# Side-chain replacements in a nanobody against ATP synthase epsilon chain

The nanobody (VHH) covered a patch of strands and adjoining loops on the epsilon chain of ATP synthase from Alphaproteobacteria. This surface mixed exposed hydrophobic side chains with charged and polar ones. All structures and binding changes were computed, and none was confirmed by measurement.

Target sequence: MAETESIFVKILTPEKPFLVKEVSSVEVPAQNGPYLVLPRRAPAMKLLKQGVIVLTEEGKTERYLTTDGVIKIRDNGCTILVKEALNVEDVNLDEIKKRLAVFEEKENRGEPLEAPEIKKKAFLQAAVGYFEKRTVP

Starting nanobody: QVQLVESGGGLVQPRGSLRLSCAASGFTFRLAMMSWYRQAPGKEREMVSTIFIKSGRTNYSDSVKGRFTISRDNAKNTVYLHMNSLKPEDTAVYYCNAEILDGDPWGQGTQVTVSS

Predicted starting complex, target first:
Amino acid sequence: MAETESIFVKILTPEKPFLVKEVSSVEVPAQNGPYLVLPRRAPAMKLLKQGVIVLTEEGKTERYLTTDGVIKIRDNGCTILVKEALNVEDVNLDEIKKRLAVFEEKENRGEPLEAPEIKKKAFLQAAVGYFEKRTVP
Amino acid sequence: QVQLVESGGGLVQPRGSLRLSCAASGFTFRLAMMSWYRQAPGKEREMVSTIFIKSGRTNYSDSVKGRFTISRDNAKNTVYLHMNSLKPEDTAVYYCNAEILDGDPWGQGTQVTVSS
């Protein structure tokens, strides 16, 4: 009986585990460009930039927008450590735009955003941009 | 609460067989990757076999290929390690491990001793 190969992907954030899944491949936005993780890759650690992680299982894909972070690759899987992640296909775009408007209204009143708010705004803007333009990597 | 409980270890003759069991509870079994590891005295713990519970796909270390078989019973939330053609070098404490959403729990281990 021939062995079929998969990898086990974990996406973790500091506040909570985000997901675990058996997949055929993981594409990540590594610093040097898109990187494809397949079964039996040598152990490695790579820095990730903000972008979209693509999980593929039996021809079906799932897409997750994440902040910058790191991926740790092992023989049978990988662990992705990021500060924030979201499934761009399950997001309520109107709700994201409302959250963005809160930051924009604050700025219009002349109130500066704090550093965490600036990062959150940038991440939400990326989510809107991906969803409306069908994403430009 | 998450639990992994190993059983089935013991003393066996060379070329003999044993079946280890790992009963799991407290997490979504179907979503896990389950593994057997072993640790001989004075050596580092090493992977023996892994199974993806949803698909049933398996992997084996080179040292056990052809002799050991990992399997699962989804109705009992249990993973088995069927060990055949046992050698003295297989003597170790065998540990069950799960990779799950909320951590990587380990069992307490079960001793397998192959007399020479």

Residues were numbered sequentially along each chain, without an antibody numbering scheme. In the starting model, binder M33 (CDR1), F52 (CDR2) and E99 (CDR3) surrounded target F8. Binder S55 and R57 engaged target E22, while CDR3 lay along target K10 and P17 to V20. In each round, a script introduced replacements into the best design so far, called the parent.

## Round 1: S55R/D104F

Under S55R/D104F, the predicted interaction with the target was strongly disfavoured. In the parent, S55 in CDR2 hydrogen-bonded to target E22, and D104 in CDR3 formed a salt bridge with target K10. The variant could not be placed reliably. Phenylalanine cannot pair with a lysine charge, and arginine may have been too long for the serine's site, but these effects were not separated.

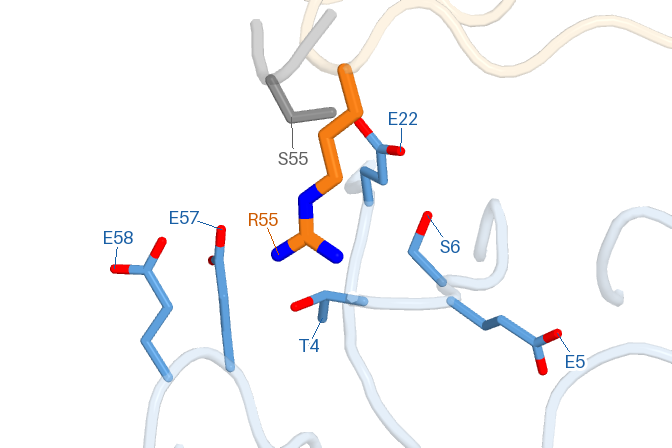
S55R near target T4, E5, S6 and E22, with the old side chain in gray, the new one in orange and target residues in blue. Only one of the repeated predictions is pictured each time, with dashes for its possible hydrogen bonds; the discussion ignores those that don't recur across predictions.

## Round 2: G103Y

G103Y was expected to weaken the complex greatly. The backbone of G103 in CDR3 had hydrogen-bonded to target K10, and with tyrosine no dependable binding arrangement emerged. Glycine permits tight turns and close backbone approaches, either of which a bulky ring may have prevented.

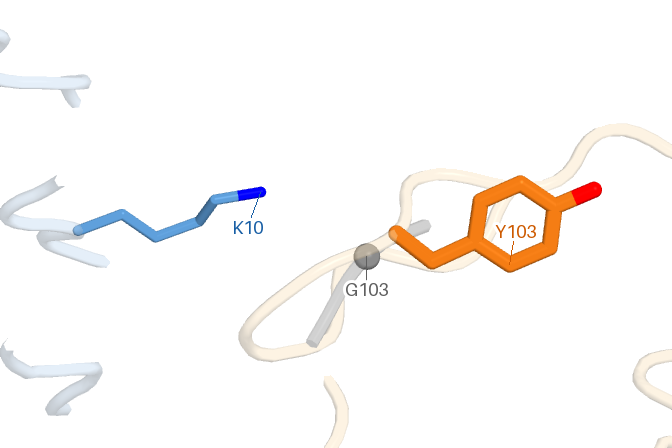
G103Y beside target K10.

## Round 3: L101G

When L101G was introduced into the parent, predicted binding was weakened. This CDR3 leucine had rested against target P17, L19 and V20, whereas glycine only grazed target K10, L12, P17 and V20. A new salt bridge from binder E99 to target K10 apparently did not make up for the lost hydrophobic cover.

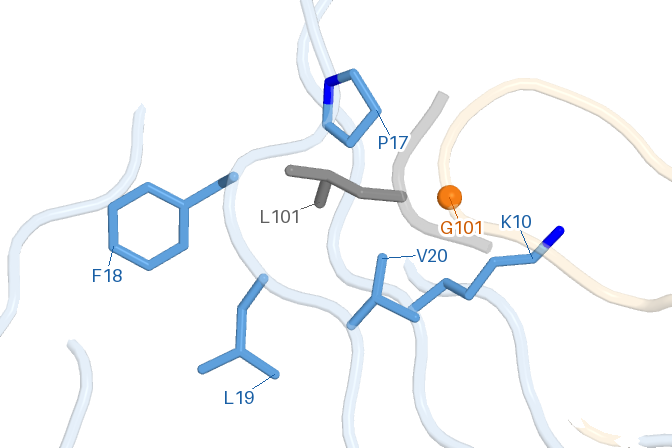
L101G with target K10, P17, F18, L19 and V20.

## Round 4: T58A/I100T

With T58A/I100T, the predicted affinity rose, and the variant became the parent. In CDR2, T58 had brushed target E3, while alanine made no lasting contact. In CDR3, the backbone hydrogen bond from I100 to target K10 gave way to faint contacts of threonine with target K10 and V20. These contacts did not explain the gain, and neither replacement could be credited alone.

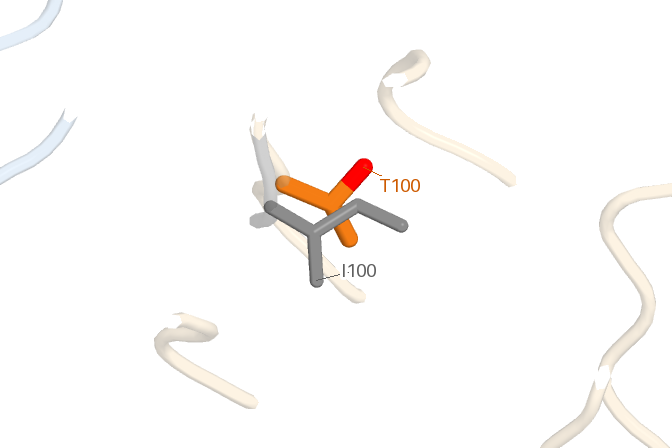
I100T, with no target residue close enough to be drawn.

## Round 5: L31V/F52Y/L101T

L31V/F52Y/L101T appeared to impair modelled binding severely. L31 in CDR1 had lightly touched target F8 and V20, F52 had lain against target S6, I7, F8 and E22, and L101 had covered target P17, L19 and V20. The variant's position on the target was uncertain. Shortening both leucines and adding a hydroxyl to the ring may together have spoiled the hydrophobic fit.

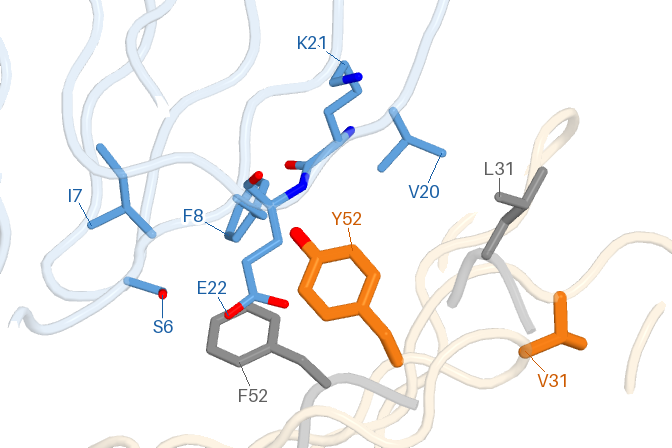
F52Y and L31V with target S6, I7, F8, V20, K21 and E22.

## Round 6: D104E

For D104E, predicted affinity was greatly diminished relative to the parent. Aspartate and glutamate both formed the salt bridge to target K10, so the contacts did not account for the loss. Conserving the charge and its partner was not enough in this parent.

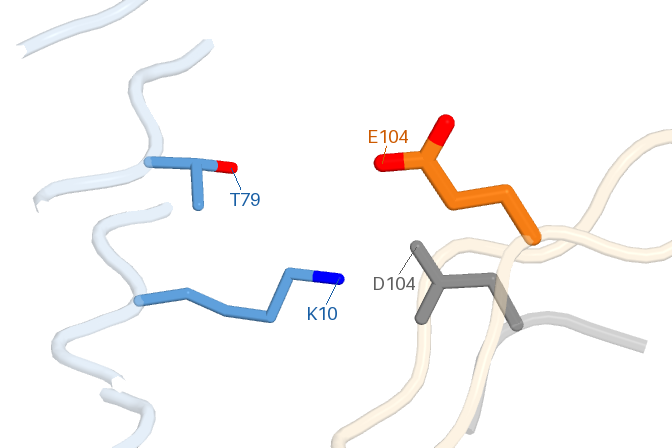
D104E with target K10 and T79.

## Round 7: N59Q

Under N59Q, the predicted interaction was favoured, and the replacement was carried forward. N59 in CDR2 had made no stable contact, whereas the longer glutamine just reached target S6 and N76. Binder E99 also gained a salt bridge to target K10. The extra methylene may have brought the amide within range of this polar edge of the site.

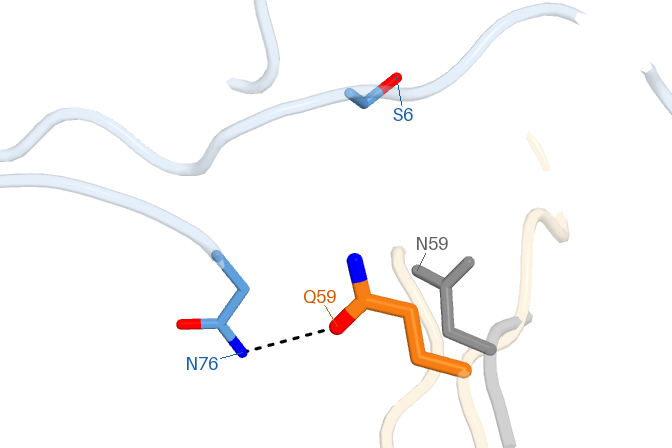
N59Q with target S6 and N76.

## Round 8: L31E/K54N/T100F

L31E/K54N/T100F was expected to weaken the complex substantially. The original residues had made only marginal contacts: L31 with target F8 and V20, K54 in CDR2 with target E22, and T100 with target V20. No reliable complex was obtained. Possible causes included a carboxylate beside hydrophobic residues, loss of a positive charge near target E22, and crowding by the new ring.

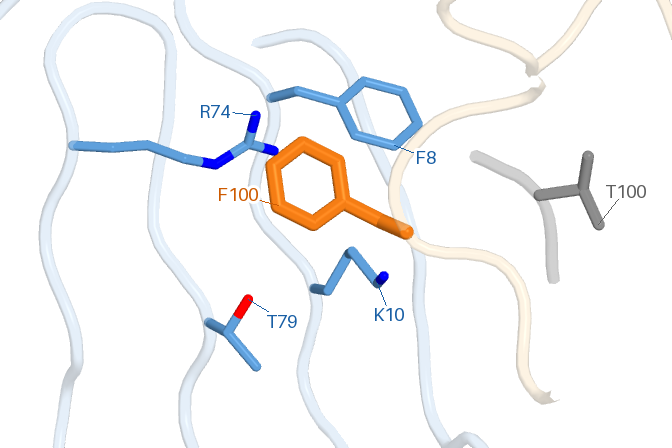
T100F, laid onto the parent's pose, with target F8, K10, R74 and T79.

## Round 9: Q59L/D104S

When Q59L/D104S was introduced, predicted binding was much weakened. Leucine settled against target N76, which glutamine had only brushed, and serine replaced the salt bridge to target K10 with a hydrogen bond. Binder T50 gained a hydrogen bond to target N76, and the T100 backbone gained one to target K10. These additions may have been worth less than the lost charge pair or amide.

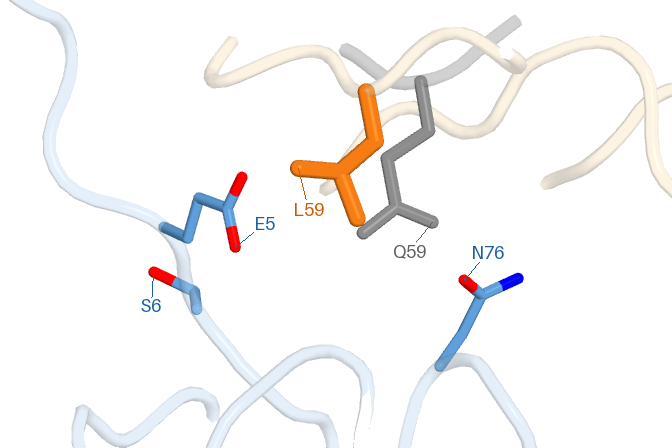
Q59L with target E5, S6 and N76.

## Round 10: K54D/Q59S/L101Y

With K54D/Q59S/L101Y, the predicted affinity fell sharply, and the model gave no trustworthy placement. Aspartate put a negative charge where K54 had skirted target E22. Serine shortened the side chain that had reached target S6 and N76, and tyrosine enlarged the one on target P17, L19 and V20. Repulsion, lost reach or poor fit could each have contributed.

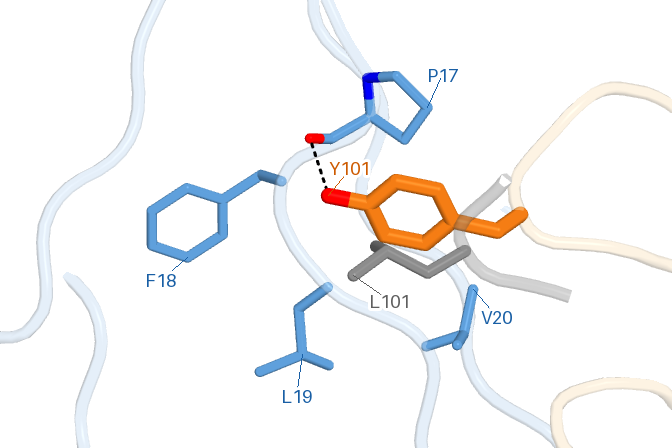
L101Y with target P17, F18, L19 and V20.

## Round 11: L31W/R57L

L31W/R57L appeared to impair predicted binding heavily. Tryptophan, like L31, made only glancing contact with target F8 and V20. R57 in CDR2 had lain against target T4, hydrogen-bonded to its backbone and to target S6, and formed a salt bridge with target E22. Leucine merely rested on target E5. Loss of that polar network was the likelier cause, although it was not tested alone.

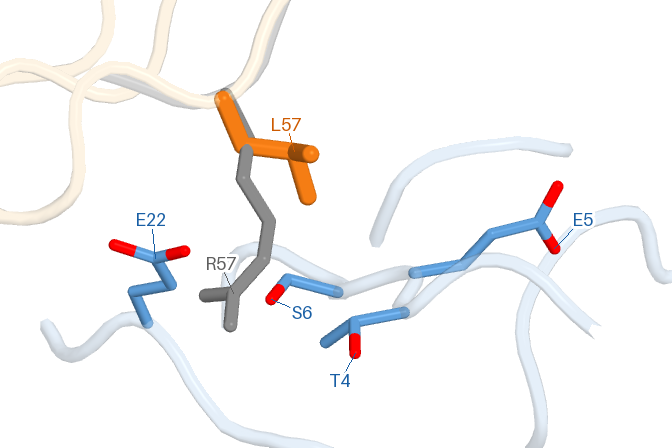
R57L with target T4, E5, S6 and E22.

## Round 12: E99V/D104S

For E99V/D104S, predicted affinity was far below that of the parent. Valine kept the contact with target F8 but lost the salt bridges to target K10 and R74, while S104 scarcely reached target K10. Binder Y37 and T50 gained hydrogen bonds to target D75 and N76, respectively, and binder Q59 met target E5. Removing both acids left target K10 without a charged partner, which may have outweighed these gains.

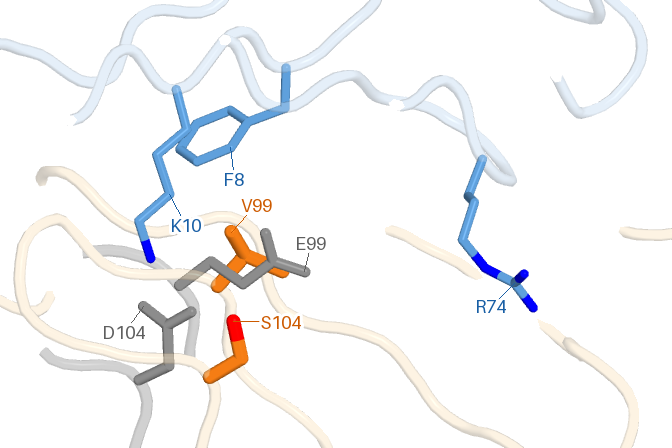
E99V and D104S with target F8, K10 and R74.

## Round 13: Q59N/D102E/D104E

Under Q59N/D102E/D104E, the predicted interaction was disfavoured. Residue 59 traded light contact with target S6 and N76 for light contact with target T4. Neither acid at CDR3 position 102 engaged the target steadily, and E104 kept the salt bridge to target K10. The loss was consistent with undoing round 7, but was smaller than that of D104E alone in an earlier parent, for reasons the contacts did not reveal.

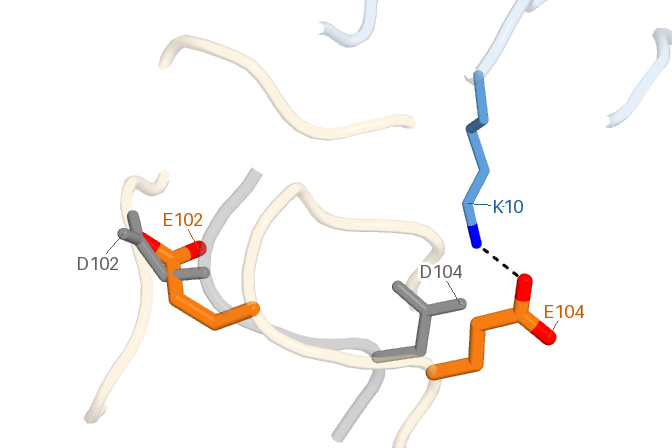
D104E and D102E with target K10.

## Round 14: T50Q/E99Q/D104E

T50Q/E99Q/D104E was expected to strengthen the complex, and it became the parent. T50 in CDR2 had only grazed target N76, whereas glutamine hydrogen-bonded to that residue and to the backbone of target D75. Q99 stayed against target F8 without the salt bridges to target K10 and R74, and E104 kept the bridge to target K10.

The binder also shifted. Its framework Y37 rested on and hydrogen-bonded to target D75, and its Q59 met target E5, while binder M33 left target N76 and binder L101 left target L19. Firmer attachment to the target's D75–N76 loop may have driven the gain, though no replacement was isolated. Comparison with round 6 suggested that the effect of D104E depended on its surroundings.

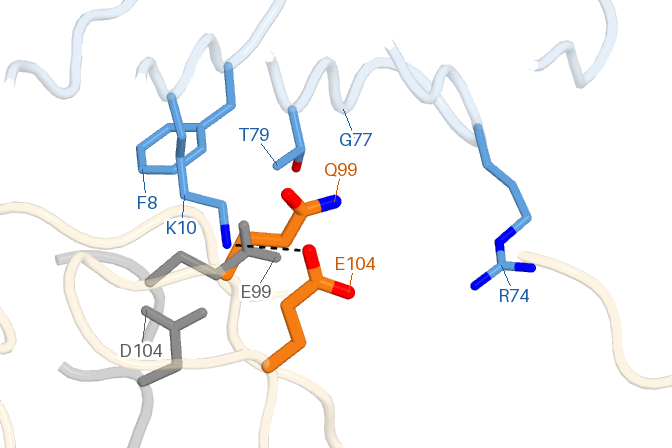
E99Q and D104E with target F8, K10, R74, G77 and T79.

## Round 15: L31P

When L31P was introduced, predicted binding was greatly weakened. Proline lost the leucine's slight contacts with target F8 and V20, and binder Q59 left target E5. Binder R57 regained contact with target T4, binder L101 returned to target L19, and binder Q99 hydrogen-bonded to target K10. These changes did not explain so large a loss, but proline's constrained backbone may have distorted CDR1.

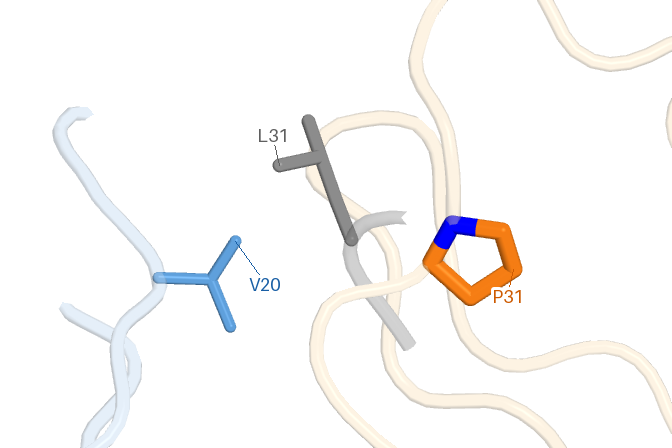
L31P near target V20.

## Round 16: L31E/Q59N/Q99E

With L31E/Q59N/Q99E, the predicted affinity fell steeply. E31 retained only a faint contact with target F8. Q59 had lain against target E5 and hydrogen-bonded to the backbone of target S6, whereas asparagine just brushed target T4 and N76. Binder R57 lost its hydrogen bond to the target T4 backbone. E99 stayed on target F8 and restored the salt bridges to target K10 and R74, but these evidently did not rescue the combination.

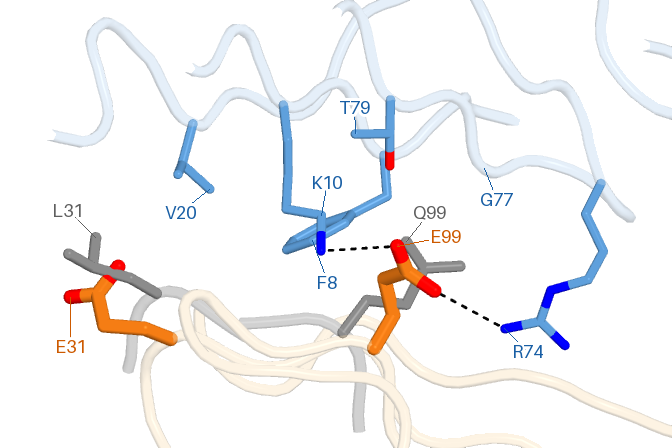
Q99E and L31E with target F8, K10, V20, R74, G77 and T79.

## Round 17: M33I/F52T

M33I/F52T appeared to impair modelled binding severely, leaving no well-defined complex. M33 had pressed against target F8, and F52 had spanned target S6, I7, F8 and E22. Both new side chains were shorter and branched near the backbone, and may have left target F8 poorly covered.

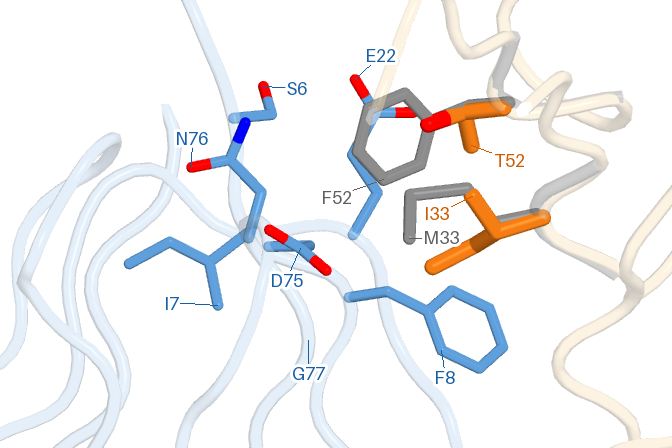
F52T and M33I, laid onto the parent's pose, with target S6, I7, F8, E22, D75, N76 and G77.

## Round 18: F52L/L101F

For F52L/L101F, predicted affinity was greatly diminished. The exchange removed the ring lying over target S6, I7, F8 and E22, and put one where leucine had met target P17 and V20. The variant could not be positioned with confidence. Both sites stayed hydrophobic, suggesting that shape mattered at one or both.

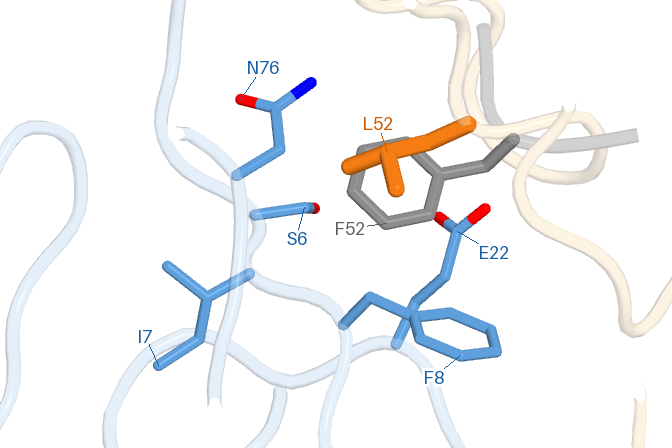
F52L with target S6, I7, F8, E22 and N76.

## Resulting design and target preferences

The best design came from round 14 and carried T50Q/T58A/N59Q/E99Q/I100T/D104E. It was predicted to bind far better than the starting nanobody, with a confidently modelled interface.

Final sequence: QVQLVESGGGLVQPRGSLRLSCAASGFTFRLAMMSWYRQAPGKEREMVSQIFIKSGRAQYSDSVKGRFTISRDNAKNTVYLHMNSLKPEDTAVYYCNAQTLDGEPWGQGTQVTVSS

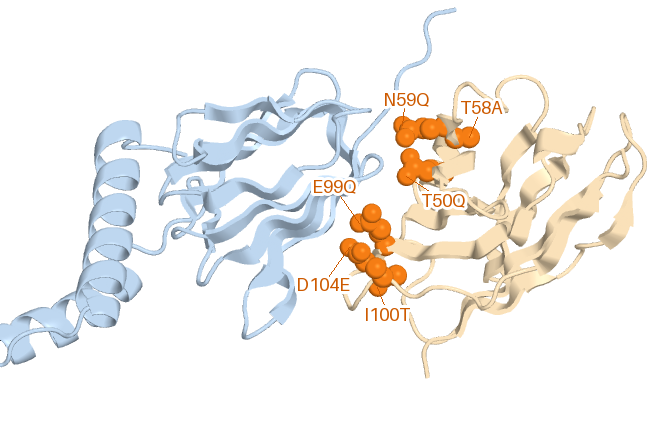
The whole final complex, with the target in pale blue, the binder in pale orange and side chains that differ from the start as orange spheres.

The predictions favoured close cover of the target's hydrophobic residues, with binder M33, F52 and Q99 on target F8 and binder L101 on target P17 and V20. Every variant altering F52 or L101 fared worse, although only L101G was tested alone.

Around this centre, they favoured polar side chains with enough reach. Binder R57 and S55 held target E22, binder Q59 reached target E5 and the S6 backbone, and binder Q50 and Y37 engaged the target's D75–N76 loop. Target K10 was best served by an acid at binder position 104, with glutamate succeeding only alongside T50Q/E99Q, and it also bonded to the backbone of binder T100. In the untested framework, M47 lay against target D75, while D62 and the Y60 backbone engaged target R40 despite the like charge of binder K65 nearby.

The predictions argued against tyrosine at binder position 103, proline at 31 and glycine at 101. Less directly, they disfavoured other replacements of L31, loss of R57, a shorter residue at 59 and a neutral one at 104. Extra salt bridges or hydrogen bonds did not by themselves signal better predicted binding.